Biochemist: What surface does the binder cover on this archaeal thioredoxin domain-containing protein? Here are the sequences.

Target: MPEAYGGSIALHDLLRDRIVVLAFYPSPFGMMCGVELKHLKDMYDEFRSAGAEVVGLATNSVPVMSAWRERLDLPFPQLSDLDGAVSSAYGLLLGKEGYLGGRCNRAVVIVDRDGIIRYRWIASDVIQAEEPDYDEVLEACRNISAALTSSPSPADSTR

Starting binder, a 68-residue minibinder: SIPGESPEARAKREALAEKVIAGLHRGLDRAASVDDTYRVVDEFERVVREKFPDEKKRAAFYEFVGKI

The two are predicted to dock like this:
């Protein structure tokens, strides 16, 4: 089981079986990053029941992401996007200036098994302590999963 | 923010906070192992308590950098 990997390879593997809730954040060991991830931890069983995996992602090295997962005792992976490739592909890689240079913005993105973005929340300003509506994220997971299993059925033919 | 704090005092406190968080980021970027990472974090936490010993100033530090 991968603890921390280069983001695009591990993400590809995770998407083969389920939808993924990607939680991007600018800095491991930051207070707000911890608050967000602990909230997701508290809801993890609900995300799993909704057919989703949860994954945190930041532009730090494998050892840093590994230590961070251990520090918070997270049941879900923390992926290393050290080269920023995943963050850049999602339009979330910050510029190089300031104390957040080379980091990614705070965001939550839900990606289905085909790699299609089905939900997106992005902080309007990375230097403000913004959080997603976590119940909204969970409900989005439930809606996506319901749509995946709602093939035409005999009940639909009675309309 | 801190009640009664002048704009000048706020600016100095925020400039110091940026230096302290930048130190954490540089340390994390250099860390070569999990153990190294913990040493960097421990040093950061010590520096925060040293530079912001007052509980209100330390809360303001985390509020200012709390977007991370």

Structural biologist: Its three helices cover the target's loops around Phe29, Tyr99 and Ile127, plus a helix bearing Val64, Ala67 and Arg71. All structures and binding effects here are computed, not measured, and may be mistaken. Each candidate is compared with the reference, the best design so far.

Biochemist: Binder Val41, in helix 2, rests against target Phe29. Should I expect V41L to boost binding?

Structural biologist: No, expect no change. Leucine meets the same ring, so either aliphatic side chain seems adequate.

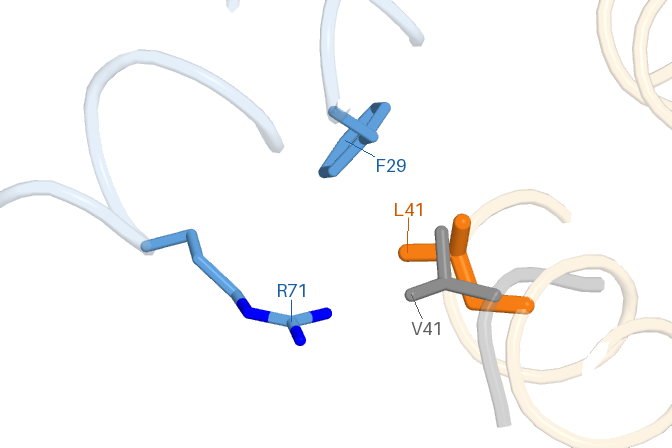
V41L beside target Phe29 and Arg71, with the old side chain gray, the new one orange and target residues blue. The close-ups each come from a single predicted structure, whose polar contacts are dashed; only those that persist from model to model count as bonds in the text.

Biochemist: In helix 1, Ala22 grazes target Tyr99 and Asp29 forms a salt bridge with target Arg103. How do A22M and D29Y together affect recognition?

Structural biologist: Predicted recognition is essentially the same. Met22 lies against Tyr99, while Tyr29 only brushes target Thr59 and Asn60. The added packing may offset the lost bridge, but the effects cannot be separated.

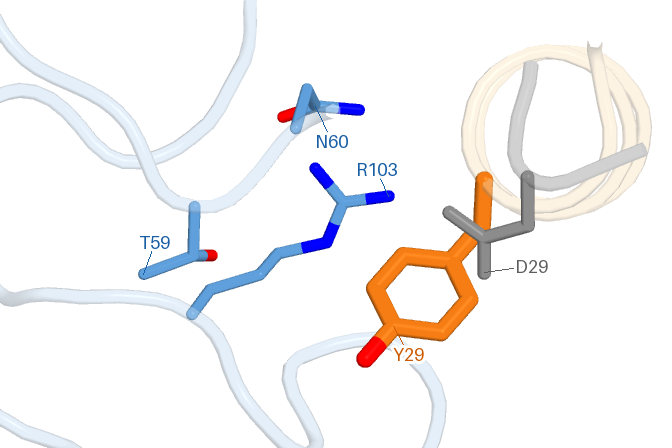
D29Y with target Thr59, Asn60 and Arg103.

Biochemist: Binder Leu28 sits against target Phe29 and Val64. With L28W, would the binder hold on more firmly?

Structural biologist: No, about as firmly, by prediction. Tryptophan keeps those partners and reaches target Pro28, but binder His25 loses target Tyr99, and Glu45 loses its bridge to target Arg71. The bulk appears to fit without net benefit.

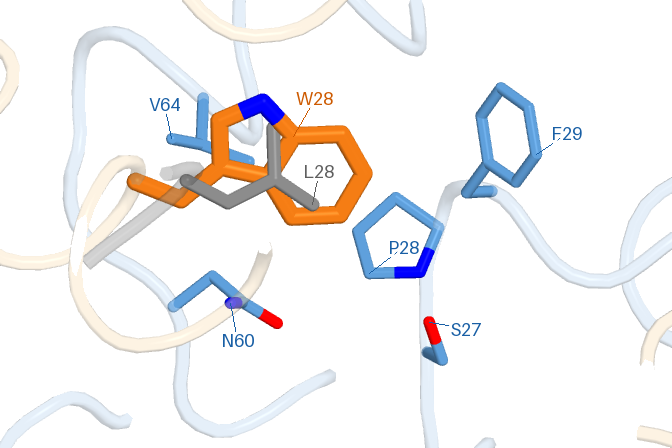
L28W with target Pro28, Phe29 and Val64.

Biochemist: Binder His25 hydrogen-bonds to target Ser27 and the Tyr99 backbone, and touches Tyr99 and Arg103. Should H25N, with L28V at the Phe29 and Val64 contact, boost binding?

Structural biologist: No, expect a decline, with no reliable binding arrangement. Both side chains shrink, possibly leaving helix 1 underpacked, though either substitution could be responsible.

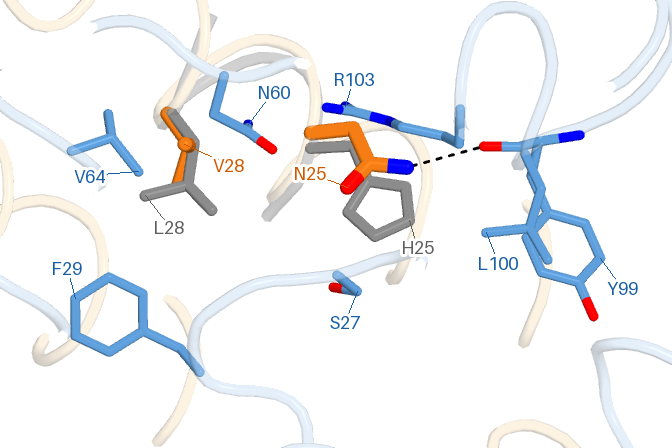
H25N and L28V with target Ser27, Phe29, Val64, Tyr99 and Arg103.

Biochemist: Lys67, in helix 3, leans on target Ile127 and Gln128. What does K67R do for recognition?

Structural biologist: It looks essentially unchanged in the prediction. Arginine, also long and positive, meets the same residues.

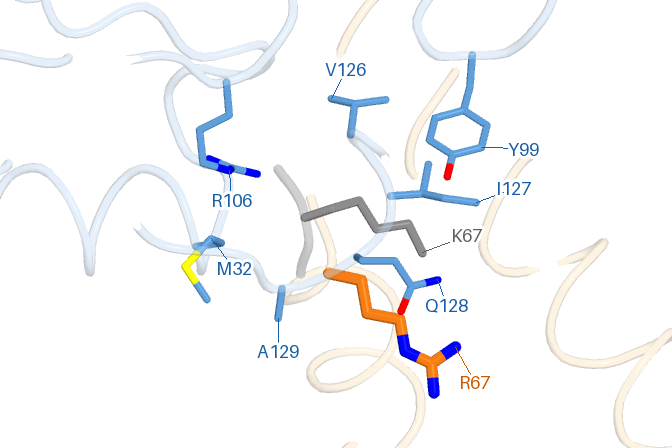
K67R with target Ile127, Gln128 and Ala129.

Biochemist: Suppose K67R, at that same contact, comes with S33A, where a binder loop skims target Pro63. Is the hold firmer?

Structural biologist: No, the predicted hold is similar. The binder sits differently, however, and neither new residue keeps a lasting target contact. The contacts don't explain the even result.

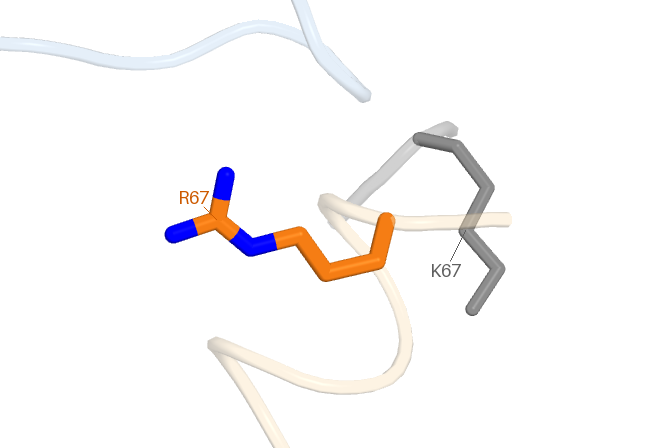
K67R, with the old binder overlaid on the candidate's pose and no target residue near enough to draw.

Biochemist: Binder Asp29 pairs with target Arg103, and terminal Ile68 touches target Leu100. Should I expect a boost from D29Q with I68Y?

Structural biologist: No, a decline is likely, and the binder's placement becomes uncertain. Glutamine removes a charge and tyrosine adds bulk; either might be the cost.

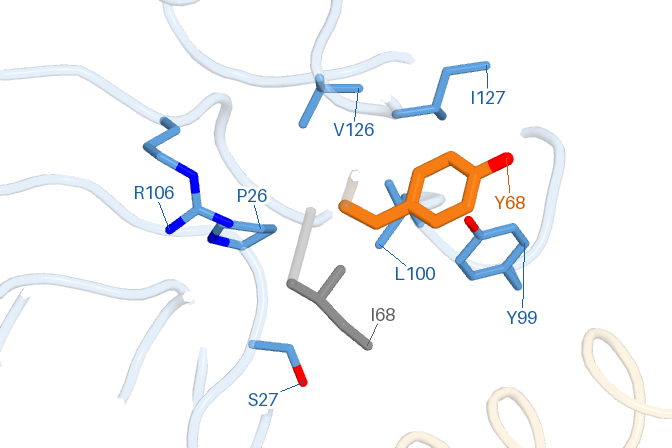
I68Y overlaid on the reference's pose, with target Tyr99, Leu100 and Arg106.

Biochemist: How does S33E, at the binder's light contact with target Pro63, affect recognition?

Structural biologist: Recognition is predicted to suffer, with no dependable pose. Serine just before a helix often caps it, but alanine was tolerated alongside K67R, so glutamate's size or charge is the likelier problem.

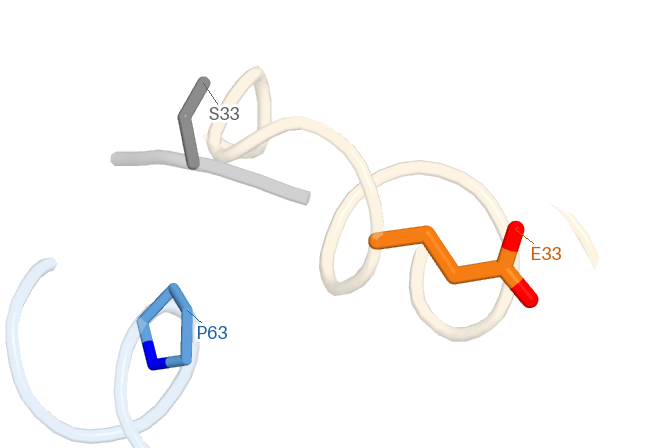
S33E overlaid on the reference's pose, with target Pro63.

Biochemist: Binder Asp29 and Glu45 form salt bridges with target Arg103 and Arg71, respectively. Would D29K with E45Y give a firmer hold?

Structural biologist: No, a weaker one is predicted, and no convincing complex emerges. Lysine could repel Arg103, but the tyrosine's share is unknown.

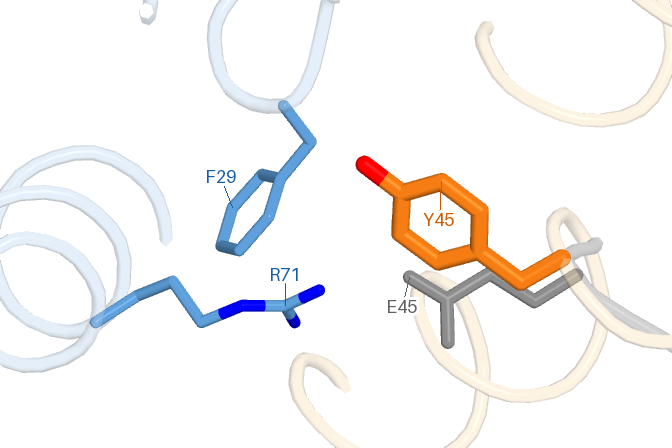
E45Y overlaid on the reference's pose, with target Phe29 and Arg71.

Biochemist: Arg49, in helix 2, has no regular partner on the target. Should R49H boost binding?

Structural biologist: No, expect no change. Histidine finds no partner either. The modelled pose differs, for reasons the contacts don't reveal.

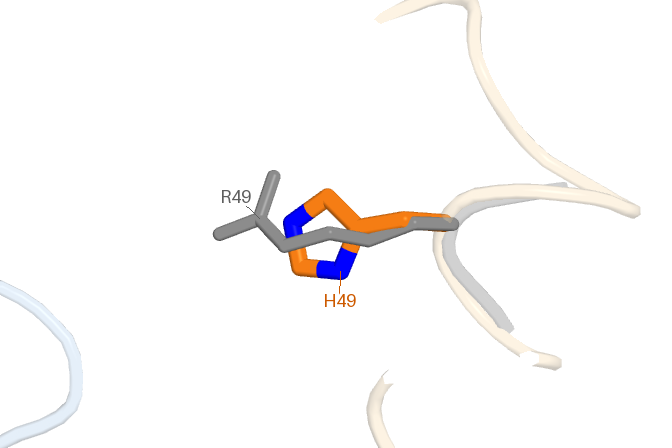
R49H, with the old binder overlaid on the candidate's pose and no target residue near enough to draw.

Biochemist: Binder Tyr38 lies on target Ala67 and hydrogen-bonds to its backbone and to Glu70. How does recognition respond to Y38F plus L28T, at the Phe29 and Val64 contact?

Structural biologist: It suffers in the prediction, which settles on no trustworthy pose. Phenylalanine lacks the hydrogen-bonding hydroxyl, and threonine is smaller and more polar than leucine. Either loss could matter.

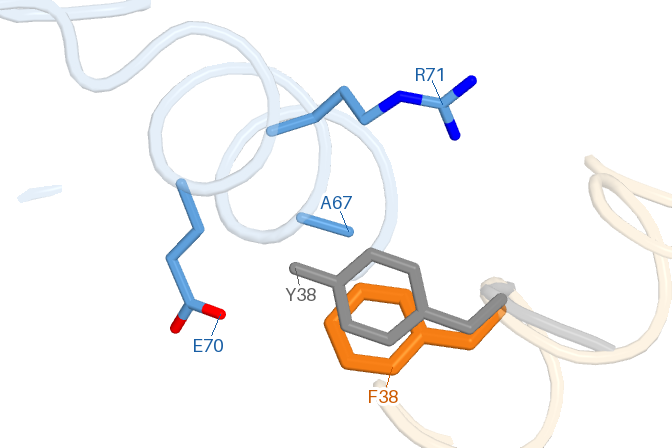
Y38F overlaid on the reference's pose, with target Ala67, Glu70 and Arg71.

Biochemist: Take E45L alone, where the helix 2 glutamate pairs with target Arg71. Would the binder hold more firmly?

Structural biologist: Yes, far more firmly, by prediction, and this becomes the reference. Leu45 makes no persistent target contact, but binder Tyr38 now packs against Arg71. Perhaps releasing the arginine lets it settle on that ring, while leucine steadies the helix. An exposed salt bridge can be worth little, since both charges are already comfortable in water.

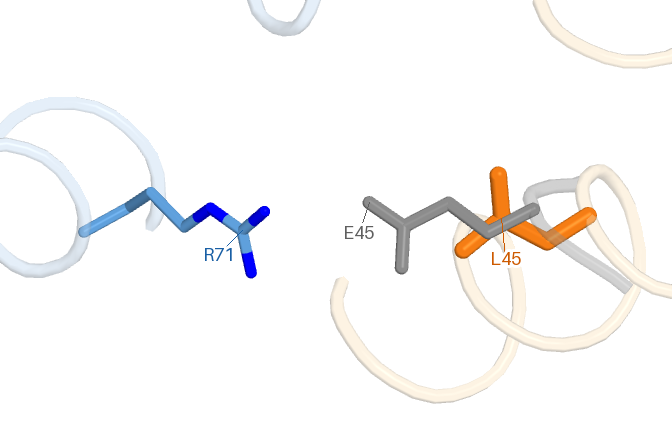
E45L with target Arg71.

Biochemist: Glu18, in helix 1, rests on target Tyr99. Should I expect E18L to boost binding?

Structural biologist: No, expect about the same. Leucine also touches Tyr99, suggesting that glutamate's carbon chain already supplies enough packing.

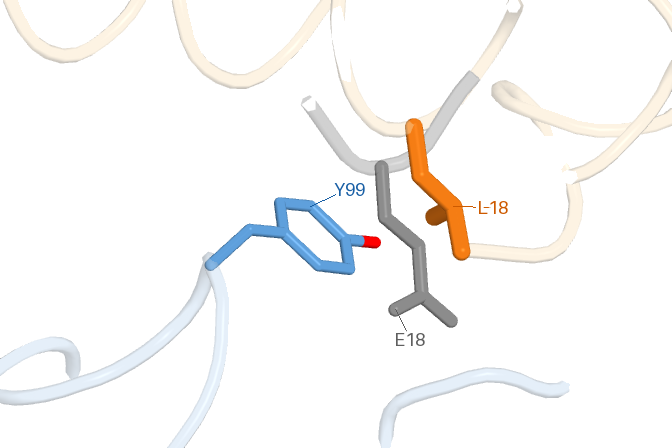
E18L with target Tyr99.

Biochemist: Binder His25 started out contacting target Ser27, Tyr99 and Arg103, while Glu50 has no steady partner. What do H25I and E50K do for recognition?

Structural biologist: Predicted recognition improves, and both enter the reference. Ile25 packs against Tyr99 without histidine's hydrogen bonds; Lys50 stays clear of the target. A nonpolar side chain may suit that ring, whereas polar asparagine fared poorly alongside L28V. But the charge reversal at 50 could contribute, so neither substitution gets sole credit.

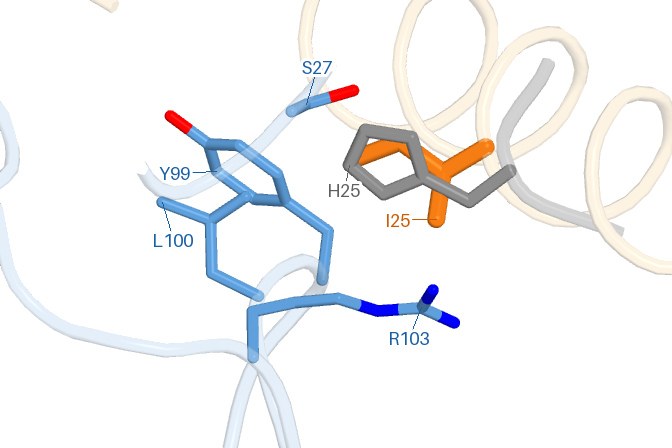
H25I with target Ser27, Tyr99, Leu100 and Arg103.

Biochemist: Val34, in helix 2, touches target Ala67. Would V34I tighten the hold?

Structural biologist: No, the computed hold is about the same. Isoleucine adds target Ser66, while binder Lys67 loses contact with target Arg106 and Ala129, possibly an even trade.

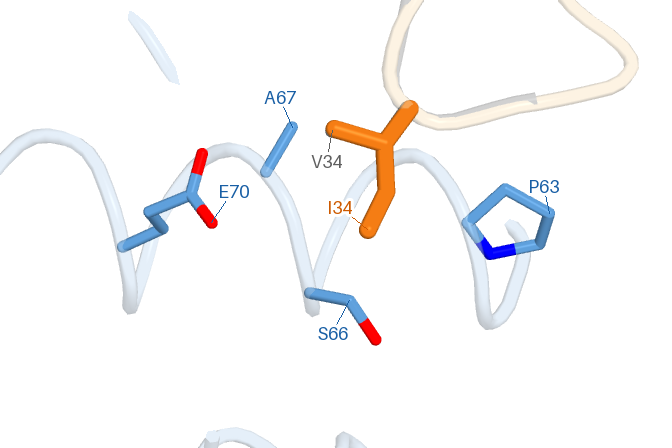
V34I with target Ser66 and Ala67.

Biochemist: Binder Ile25 now lies against target Tyr99. Should I25L boost binding?

Structural biologist: No, expect no change. Leucine keeps Tyr99 and also reaches target Arg103, so the exact branching seems unimportant.

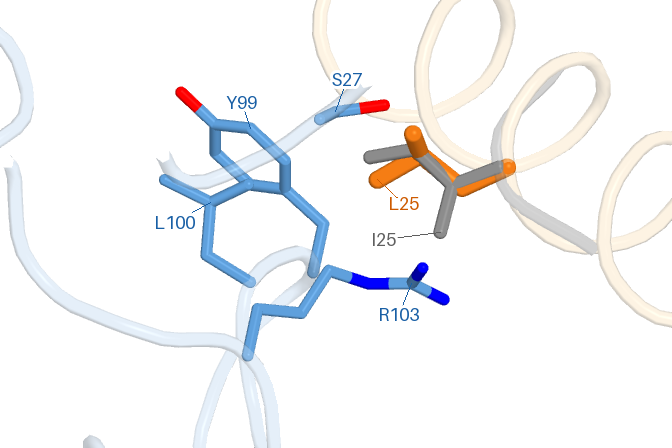
I25L with target Tyr99 and Arg103.

Biochemist: Val65, in helix 3, has no consistent target contact. How does V65F affect recognition?

Structural biologist: Recognition is predicted to improve, making this the reference. Phenylalanine reaches target Gly30 and Met31, probably covering surface that valine is too short to meet. Backbone hydrogen bonds shift too: binder Lys67 gains one with target Ala129 and loses one with Arg106, and binder Gly66 loses its bond with target Met32.

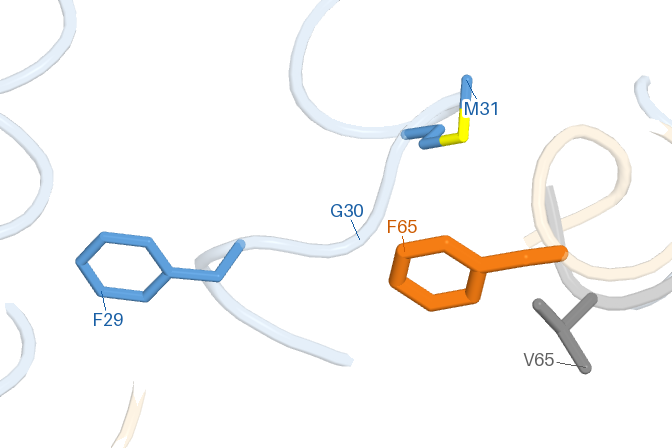
V65F with target Phe29, Gly30 and Met31.

Biochemist: With E18W, where binder Glu18 meets target Tyr99, would the grip be firmer?

Structural biologist: No, about as firm, by prediction. Tryptophan spans target Tyr99, Leu100 and Ile127, but binder Ile21 loses Tyr99 and Lys67 loses target Ala129. The ring seems to redistribute contacts without strengthening the whole.

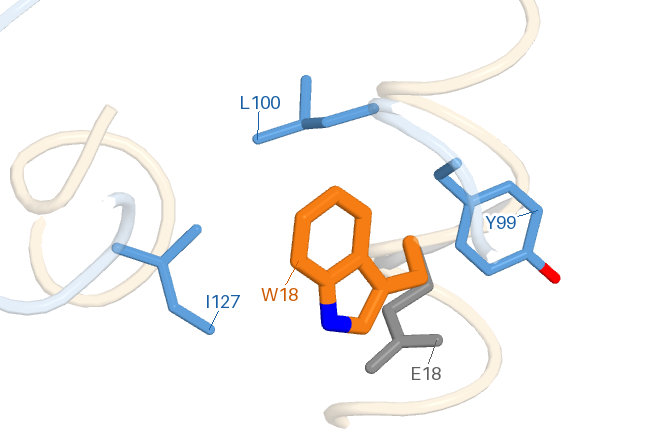
E18W with target Tyr99, Leu100 and Ile127.

Biochemist: Binder Asp29 still pairs with target Arg103. Should I expect a boost from D29N?

Structural biologist: No, expect a decline. Asparagine only grazes target Asn60 and Arg103. Its shape is similar, so the missing charge is the likely cause. That fits the poorer candidates containing D29Q and D29K, although D29Y with A22M suggests the loss can be offset.

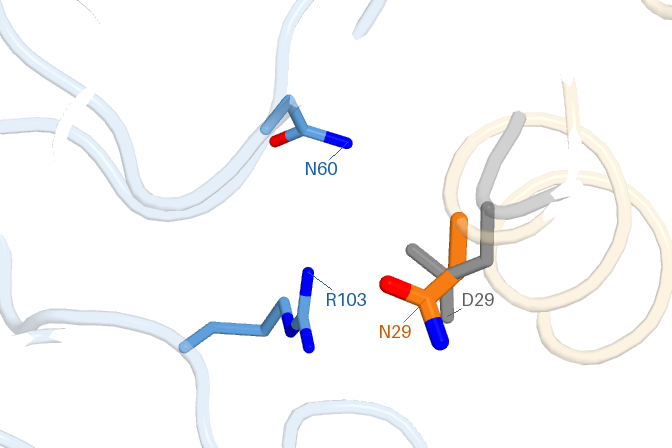
D29N with target Asn60 and Arg103.

Biochemist: Which design comes out best overall?

Structural biologist: The one carrying H25I, E45L, E50K and V65F. Its predicted binding is far better than the start's, and its interface is modelled with confidence.

Final binder: SIPGESPEARAKREALAEKVIAGLIRGLDRAASVDDTYRVVDEFLRVVRKKFPDEKKRAAFYEFFGKI

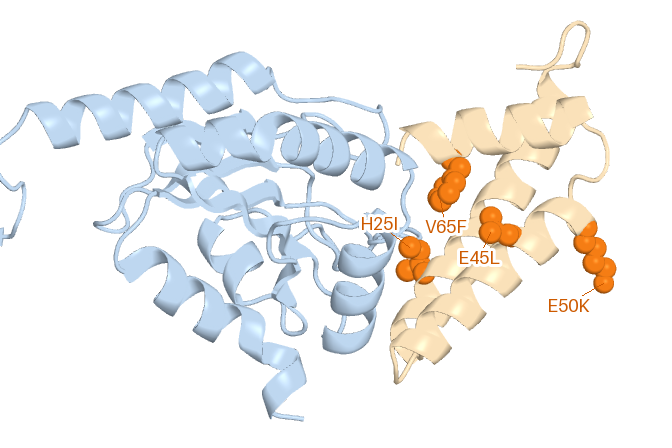
The final complex, with the target pale blue, the binder pale orange and side chains that differ from the start as orange spheres.

Biochemist: So what does this target want from a binder?

Structural biologist: The predictions favor nonpolar cover for target Phe29 and Val64, supplied by binder Leu28 and Thr37, with Val41 also on Phe29. Binder Val34 and Tyr38 cover target Ala67, and Tyr38 hydrogen-bonds to Glu70 and packs against Arg71. Binder Glu18, Ile21 and Ile68 meet target Tyr99, while backbone bonds from Lys67 and Ile68 secure the binder's tail.

They also favor an acid at binder position 29 for target Arg103, an aromatic ring at 65 for target Gly30 and Met31, and leucine over glutamate at 45. An aliphatic residue at 25 with lysine at 50 does well, though neither holds a steady contact in the final model.

They argue against glutamate at 33, asparagine at 29 and, less certainly because the substitutions came in pairs, shrinking Leu28 or removing Tyr38's hydroxyl. Extra bulk at 18, 28, 34 or 41 brings no predicted gain.